A tyrosine on a β-strand, flanked by a glutamate and a histidine and lying beside a helix, marked the site studied on the ribosomal processing cysteine protease Prp from an unclassified Veillonella.

Target sequence: MTHIDVKRNRLGQIVECYFRGHAEAGPYGEDIVCAAISMLSQTSILGLHEVAKQSMEYHIEDGELDILLSEPITERGQTILETMLLGIKNVADQYSDFVRVSEQ

Starting nanobody (VHH) sequence: QVKLEESGGGSVQAGGSLRLSCAASGHTENIFYMGWFRQVPGKEREGVARITRRSGRTWYADSVRDRFTISQDNAKNTVYLQMNSLKLEDTAIYYCTLRSAVRGPLREGPSVWGQGTQVTVSS

Co-folded model of the target and the binder:
């Protein structure tokens, strides 16, 4: 099971994202879910840094990814992160036993 | 470049408590999280607890979740591990660890490890 935890500030802006765990699936399902989540999350980091110029910090290690935004929160950064969430939720709809999204 | 120094280890009877400390020194501006691993001789290191510097978000291994508490004092670049209701199986070398934040191109940030502090729980 892959868990994605999203924290929003009082303005509804995404400020923190936490990715944990490993998709629990057969060899085929596990590969697809892991690849989809990794592509969405890592592409979003690149977009935040290179396209949105959103100040942030992150860490990546085996089975984990944390993204923390810094002020100011940019509209371009939010567009990237909301698009990422749409993609993750679409994967979760197709593979509901392997992906869970929690929002705060 | 960053140095970790653990303290607070020692011997205690089962059911007792200890508090570990880990101070980071040197170039500490790039800390993402600090935390603790432990190792029983002949076994692999296992994660115990950690805390994200900026957010304060914590994580605990299932084996310690209701007994151990991690906290931080960012002014001192120090994290603490309060270990309560200690069991024989908590006997291990406890290592402080630190993961660096990344703010640039996509990569894994480096990690740093302390030299370890012994915790011994006896009956």
């Amino acid at each position: 099971m892959t868990h994605i935890d999203v924290k929003r500030n009082r303005l509804g802006q995404i400020v923190e994202c936490y990715f944990r765990g490993h998709a629990e699936a057969g060899p085929y399902g596990e590969d697809i879910v892991c690849a989809a989540i990794s592509m969405l999350s890592q592409t979003s980091i690149l977009g935040l840094h290179e396209v949105a110029k959103q100040s942030m910090e992150y860490h990546i290690e085996d089975g984990e990814l944390d993204i923390l935004l810094s002020e100011p929160i940019t509209e371009r950064g939010q567009t990237i992160l909301e698009t990422m969430l749409l993609g993750i939720k679409n994967v979760a709809d197709q593979y509901s036993d392997f992906v869970r999204v929690s929002e705060q | 470049q960053v140095k970790l120094e653990e303290s607070g280890g020692g011997s205690v009877q089962a059911g007792g408590s200890l508090r570990l400390s880990c101070a980071a020194s040197g170039h500490t501006e790039n800390i993402f999280y600090m935390g603790w691993f432990r190792q029983v001789p002949g076994k692999e290191r296992e994660g115990v607890a950690r805390i994200t510097r900026r957010s304060g978000r914590t994580w605990y291994a299932d084996s310690v979740r209701d007994r151990f508490t991690i906290s931080q004092d960012n002014a001192k670049n120090t994290v603490y591990l309060q270990m309560n209701s200690l069991k024989l199986e908590d006997t291990a070398i406890y290592y402080c660890t630190l993961r660096s934040a990344v703010r640039g191109p996509l990569r894994e940030g480096p990690s740093v490890w302390g030299q370890g502090t012994q915790v011994t729980v006896s009956s």

Residues were numbered sequentially along each chain, without an antibody scheme. All structures, and all judgments of whether a mutation strengthened, weakened or preserved binding, were computed rather than measured.

In the starting model, the binder's CDR3 lay against that tyrosine, target Y58, and the adjoining helix, while CDR1 and CDR2 covered a largely acidic sheet surface. Each candidate was made from the incumbent, the best design up to that point.

## Candidate 1

The predicted effect of T to H at position 52 with P to L at position 105 was strongly negative. Binder T52 had only grazed target L68, while the P105 backbone hydrogen-bonded to target Y58. No reliable pose emerged. Losing proline may have loosened CDR3, but neither mutation was tested alone, and neither was kept.

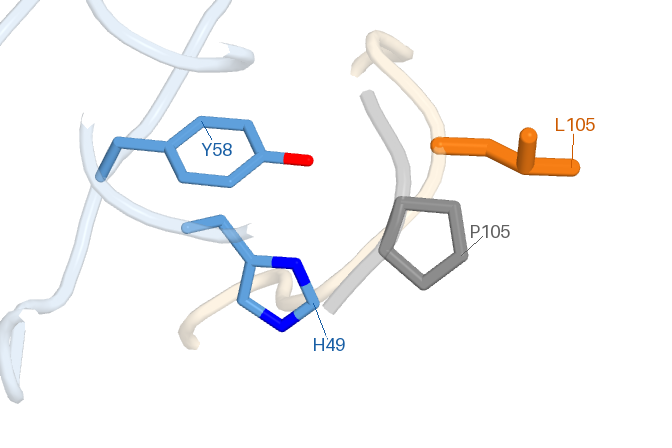
P to L at binder position 105, with the old side chain gray, the new one orange, and target H49 and Y58 blue. Dashes in these pictures mark polar contacts in a single prediction; the description keeps to bonds found in a majority of the models.

## Candidate 2

With R to S at position 54 and R to W at position 103, predicted affinity was seemingly far below the incumbent's. Binder R54 had hydrogen-bonded to target S70 and the backbone of L68 and L69, and binder R103 had formed a salt bridge with target E57. The candidate could not be placed confidently, and either loss could have been responsible.

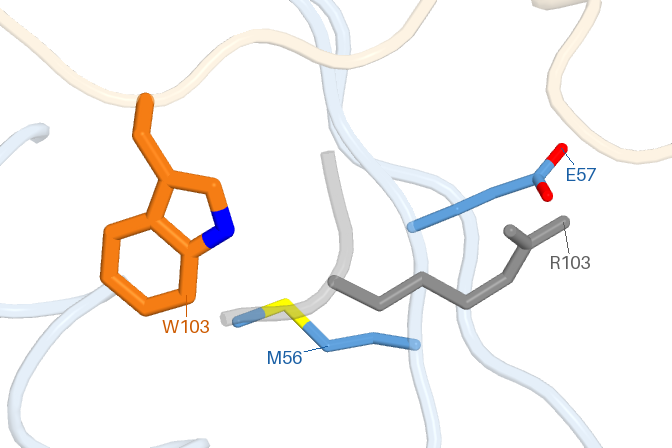
R to W at position 103, overlaid on the earlier pose beside target M56 and E57.

## Candidate 3

When A to S at position 101 was modeled, the complex was destabilized, and alanine stayed. It had rested against target E57. The new pose was uncertain, leaving the cost of the added hydroxyl unexplained.

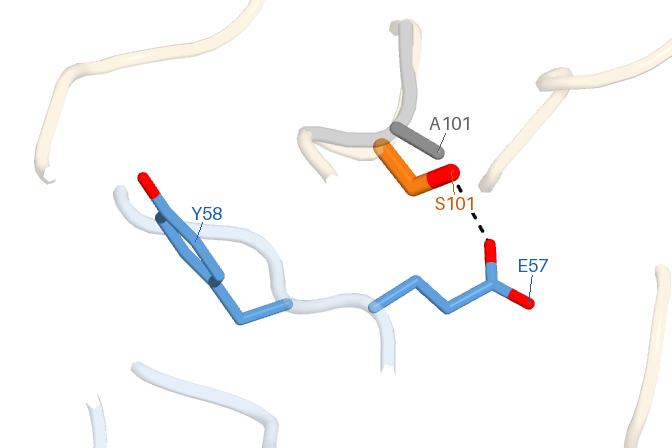
A to S at position 101, with target E57 and Y58.

## Candidate 4

S to E at position 100 with E to R at position 108 seemed to help predicted binding, and both entered the incumbent. Binder E108 had lain against target E61, a like charge. R108 kept that packing and added a salt bridge to target D62. Binder E100 made a backbone hydrogen bond to target H59, which serine had scarcely reached.

Elsewhere, binder Y33 left target H59 and E61 to bond with E64, binder T52 settled against target L68, and binder R57 bonded to target Q104. Reversing the charge beside two acidic residues was a plausible source of the gain, although the two mutations were not separated.

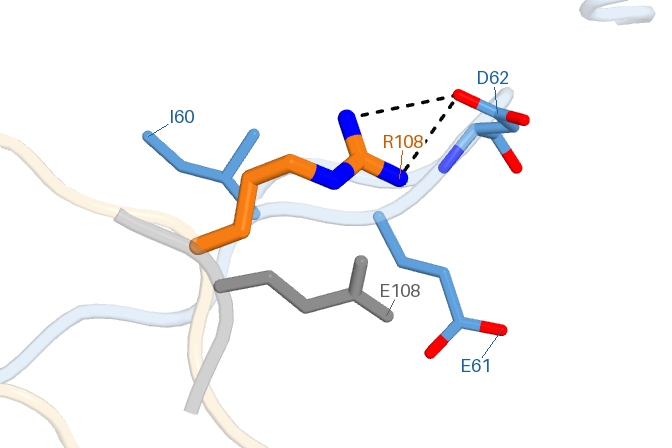
E to R at position 108, with target I60, E61 and D62.

## Candidate 5

The computed effect of G to N at position 104 was strongly negative, so glycine remained. Its backbone had hydrogen-bonded to target Y58. The candidate had no dependable pose, perhaps because this turn needed glycine's small size or conformational freedom.

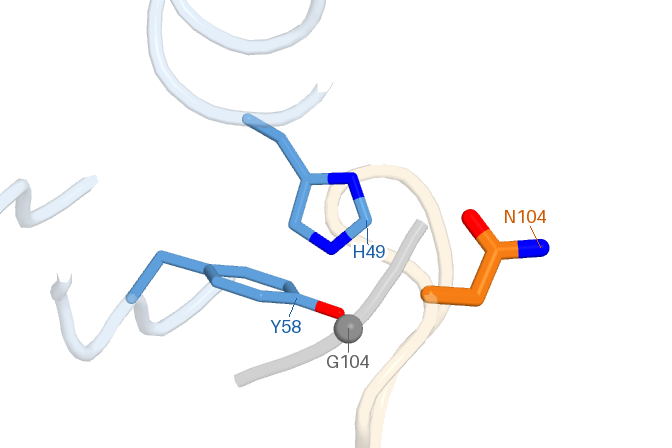
G to N at position 104, with target H49 and Y58.

## Candidate 6

After L to I at position 106, modeled affinity appeared much lower than the incumbent's. Binder L106 had nestled among target Q42, I45, L46 and I60, with its backbone bonded to Y58. Isoleucine gave no trustworthy pose. It is similarly hydrophobic but branches nearer the backbone, which suggested that shape mattered here.

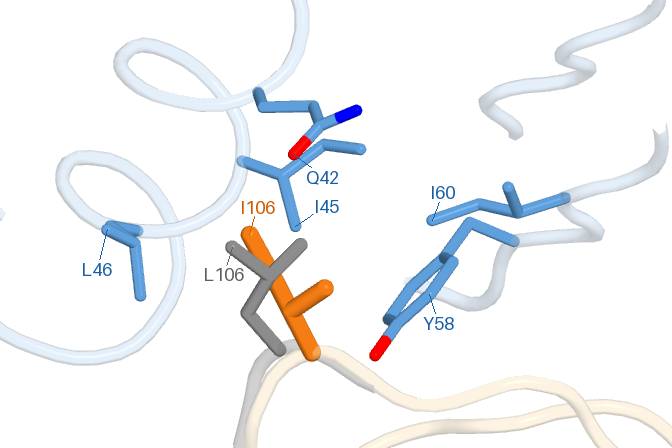
L to I at position 106, with target Q42, I45, L46, Y58 and I60.

## Candidate 7

When G to E at position 104 was modeled, the complex was greatly destabilized, and the mutation was dropped. With the pose unresolved, the backbone bond to target Y58 could not be confirmed. Neutral asparagine had fared similarly, pointing to the loss of glycine more than to charge.

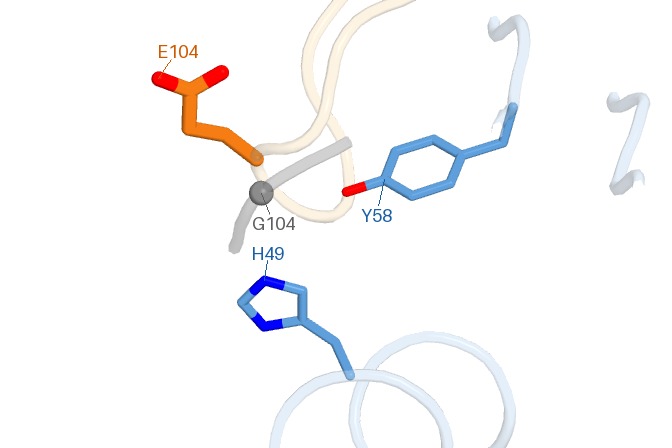
G to E at position 104, with target H49 and Y58.

## Candidate 8

R to S at position 107 seemed to hurt predicted binding badly and was not retained. Binder R107 had engaged target Y58 through its backbone, as serine could in principle also do. That contact did not explain the result, and no convincing pose was available for comparison.

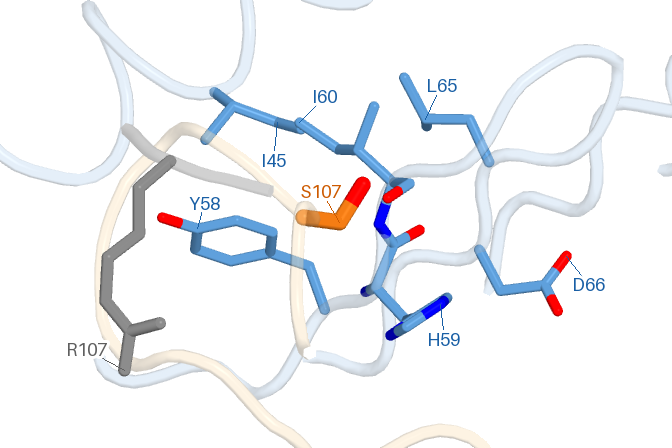
R to S at position 107, overlaid on the earlier pose near target I45, Y58, H59 and I60.

## Candidate 9

The predicted effect of L to H at position 106 was sharply negative, and leucine stayed. The binding mode became uncertain. A polar, flat ring was probably a poor substitute for leucine against target I45, L46 and I60.

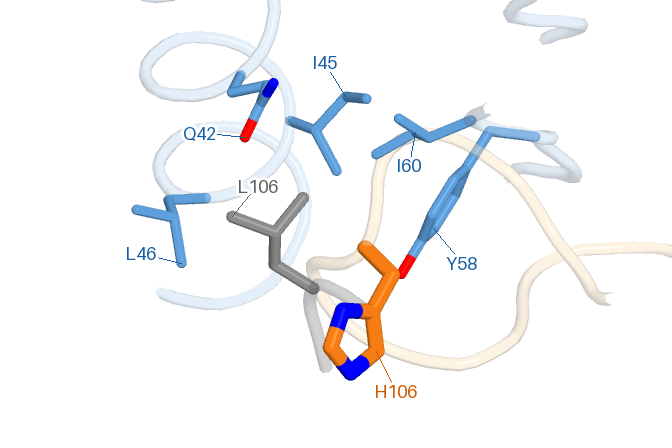
L to H at position 106, overlaid on the earlier pose with target Q42, I45, L46, Y58 and I60.

## Candidate 10

With T to F at position 52 and A to Y at position 101, computed affinity seemingly fell far below the incumbent's. The two small binder residues had packed against target L68 and E57, respectively. The aromatic pair gave no reliable pose. Crowding was possible, since even serine had been unfavorable at 101, but neither mutation could be singled out.

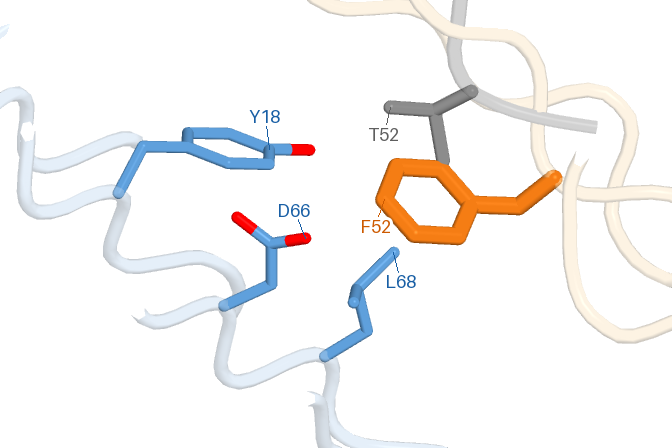
T to F at position 52, with target Y18, D66 and L68.

## Candidate 11

When R to Q at position 108 was modeled, the complex was destabilized, so arginine remained. Glutamine lost the salt bridge to target D62 and only brushed I60 and E61. Binder Y33 and R50 regained bonds to target E61, apparently without compensating. This supported a role for positive charge at 108.

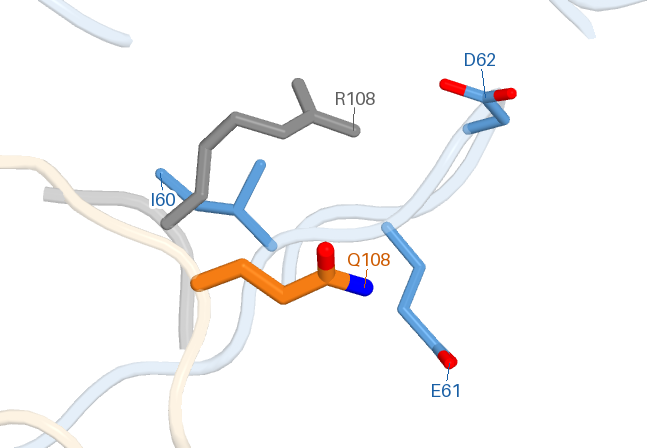
R to Q at position 108, with target I60, E61 and D62.

## Candidate 12

R to F at position 54 seemed to hurt computed binding severely and was discarded. In the incumbent, R54 formed a salt bridge with target E57 and hydrogen bonds to S70 and the backbone of L68 and L69. Phenylalanine could supply none of these, a likely reason that no credible pose was found.

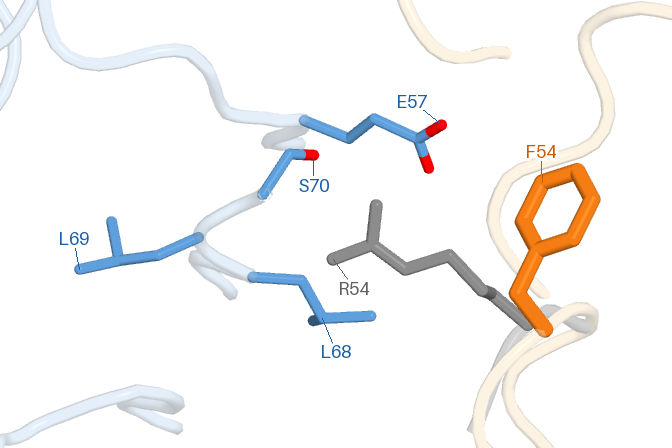
R to F at position 54, overlaid on the earlier pose with target E57, L68, L69 and S70.

## Candidate 13

The modeled effect of R to K at position 54 with P to F at position 105 was strongly negative, and neither was kept. Lysine preserved the charge but lacked the guanidinium group that suited several hydrogen bonds at once. Phenylalanine displaced a proline that lay against target H49 and bonded through its backbone to Y58. The pose was uncertain, and the two contributions could not be distinguished.

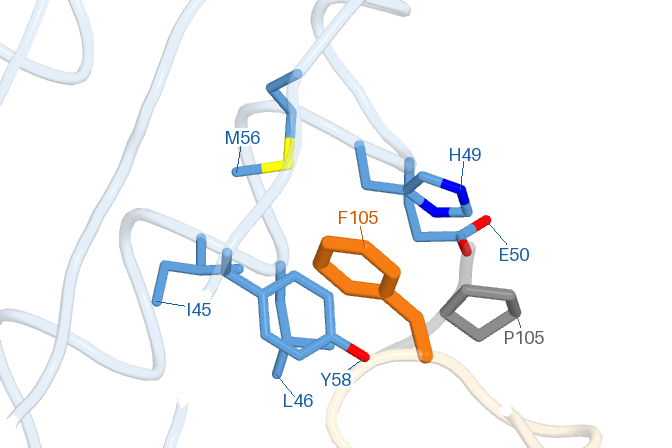
P to F at position 105, with target residues including L46, H49, E50 and Y58.

## Candidate 14

After R to Y at position 108, predicted affinity appeared far lower than the incumbent's. Like glutamine, tyrosine could not form the salt bridge to target D62. Its bulky ring may have added to the penalty, though no firm pose was obtained to show this.

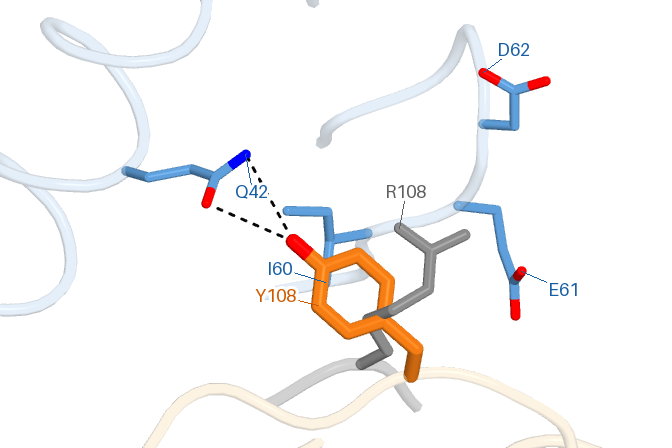
R to Y at position 108, with target Q42, I60, E61 and D62.

## Candidate 15

When R to Y at position 57 was modeled, the complex was greatly stabilized, and the candidate became the incumbent. Binder R57 had packed against target Y18 and hydrogen-bonded to target Q104. Y57 instead lay across target D5, K7 and Y18 and hydrogen-bonded to D5. The ring probably covered the sheet better, while also removing a positive charge near target K7.

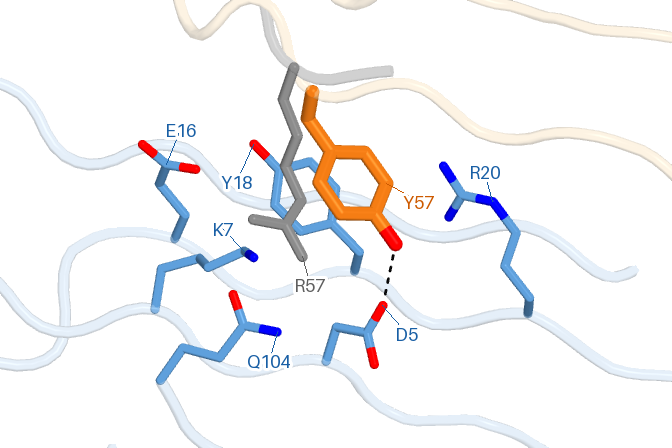
R to Y at position 57, with target residues including D5, K7, Y18 and Q104.

## Candidate 16

T to I at position 52 seemed to matter little for predicted binding, so threonine stayed. Isoleucine kept the contact with target L68 and also reached Y18, but the extra packing brought no evident benefit.

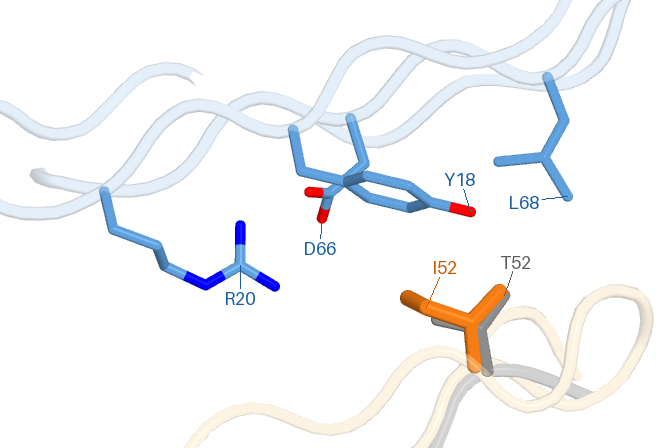
T to I at position 52, with target Y18, R20, D66 and L68.

## Candidate 17

The predicted effect of R to G at position 99 was positive, and the mutation joined the incumbent. Binder R99 had originally formed a salt bridge with target E61, but by this stage it only skimmed H59 and E61. With glycine there, binder Y33 moved its hydrogen bond from target E64 to E61 and binder R50 gained a salt bridge to E61, although binder L106 lost its packing against target I60. Removing an underused side chain may have let its neighbors engage E61.

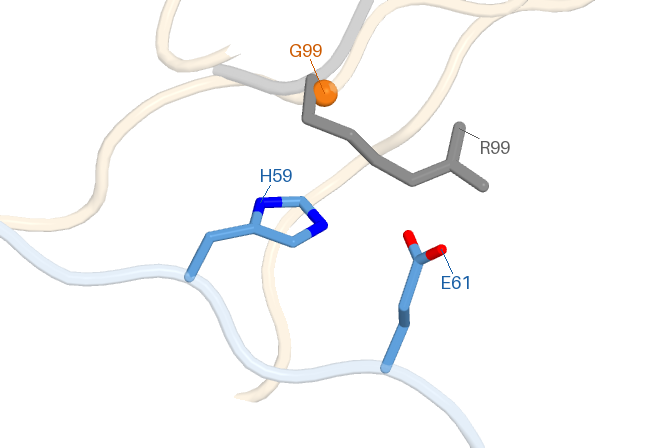
R to G at position 99, with target H59 and E61.

## Candidate 18

With R to K at position 108, computed affinity was seemingly about equal to the incumbent's, and arginine was retained. Lysine gave up the packing against target E61 but kept the salt bridge to D62, suggesting that charge was the main requirement.

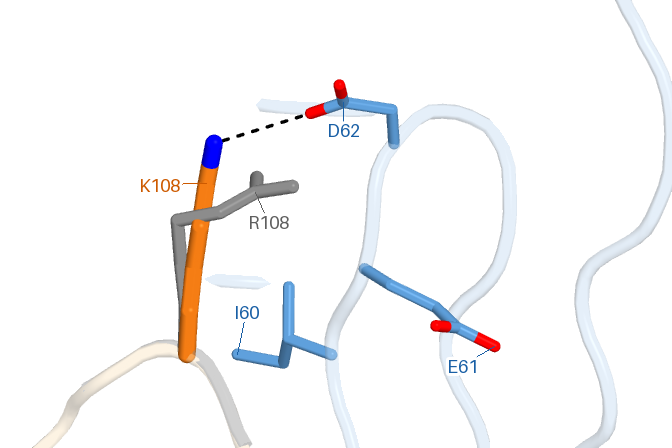
R to K at position 108, with target I60, E61 and D62.

## Candidate 19

When V to E at position 102 was modeled, the stability of the complex was essentially unaffected, and valine stayed. Both residues packed against target Y58 and made the same backbone-to-backbone hydrogen bond with it, which probably explained the tolerance. Binder L106 lost its bond to Y58, while it and binder R108 gained contact with target I60.

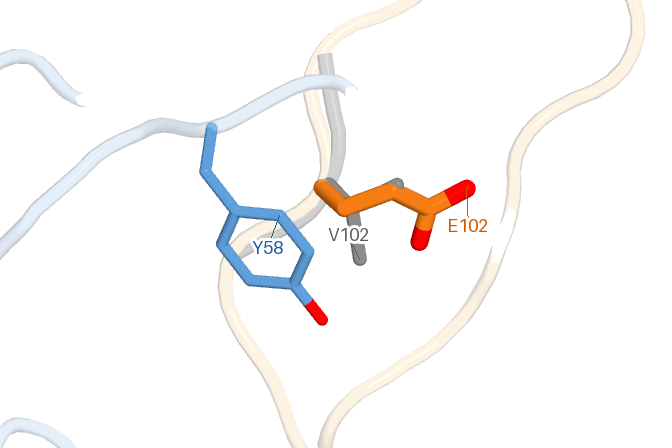
V to E at position 102, with target Y58.

## The resulting design

Candidate 17 was the best overall, with predicted binding far better than at the start. It carried R to Y at position 57, R to G at position 99, S to E at position 100 and E to R at position 108.

Final sequence: QVKLEESGGGSVQAGGSLRLSCAASGHTENIFYMGWFRQVPGKEREGVARITRRSGYTWYADSVRDRFTISQDNAKNTVYLQMNSLKLEDTAIYYCTLGEAVRGPLRRGPSVWGQGTQVTVSS

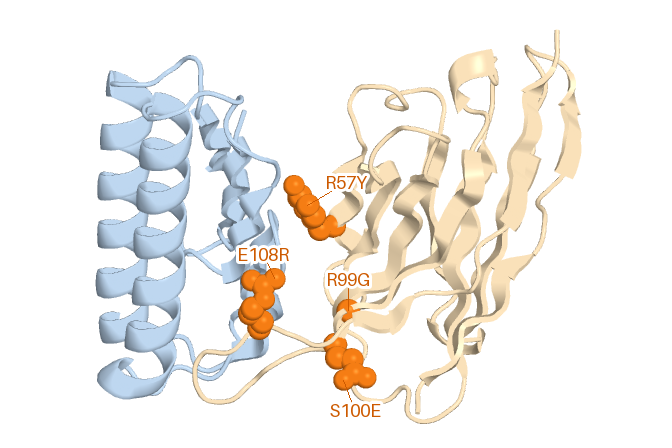
The whole final complex, with the target pale blue, the binder pale orange, and side chains that differ from the start as orange spheres.

The predictions favored a binder whose CDR3 backbone hydrogen-bonded to target Y58, H59 and I60. That loop fared best with alanine at 101, glycine at 104, arginine at 107, and leucine at 106 against the target helix. They also favored arginine or lysine at binder position 108, facing target D62, and glycine over arginine at 99. In CDR2 they favored arginine at 54, linking target E57 with L69 and S70, and tyrosine at 57, covering target D5, K7 and Y18. Binder F32, Y33 and R50 also carried the modeled interface but were never varied.

The predictions argued against adding a side chain at binder position 104, reshaping the leucine at 106, enlarging 101, or removing the positive side chains at 54, 107 and 108. Binder R103 and P105 seemed safer left alone, although each was changed only alongside another mutation. Isoleucine at 52 and glutamate at 102 were tolerated without a predicted gain.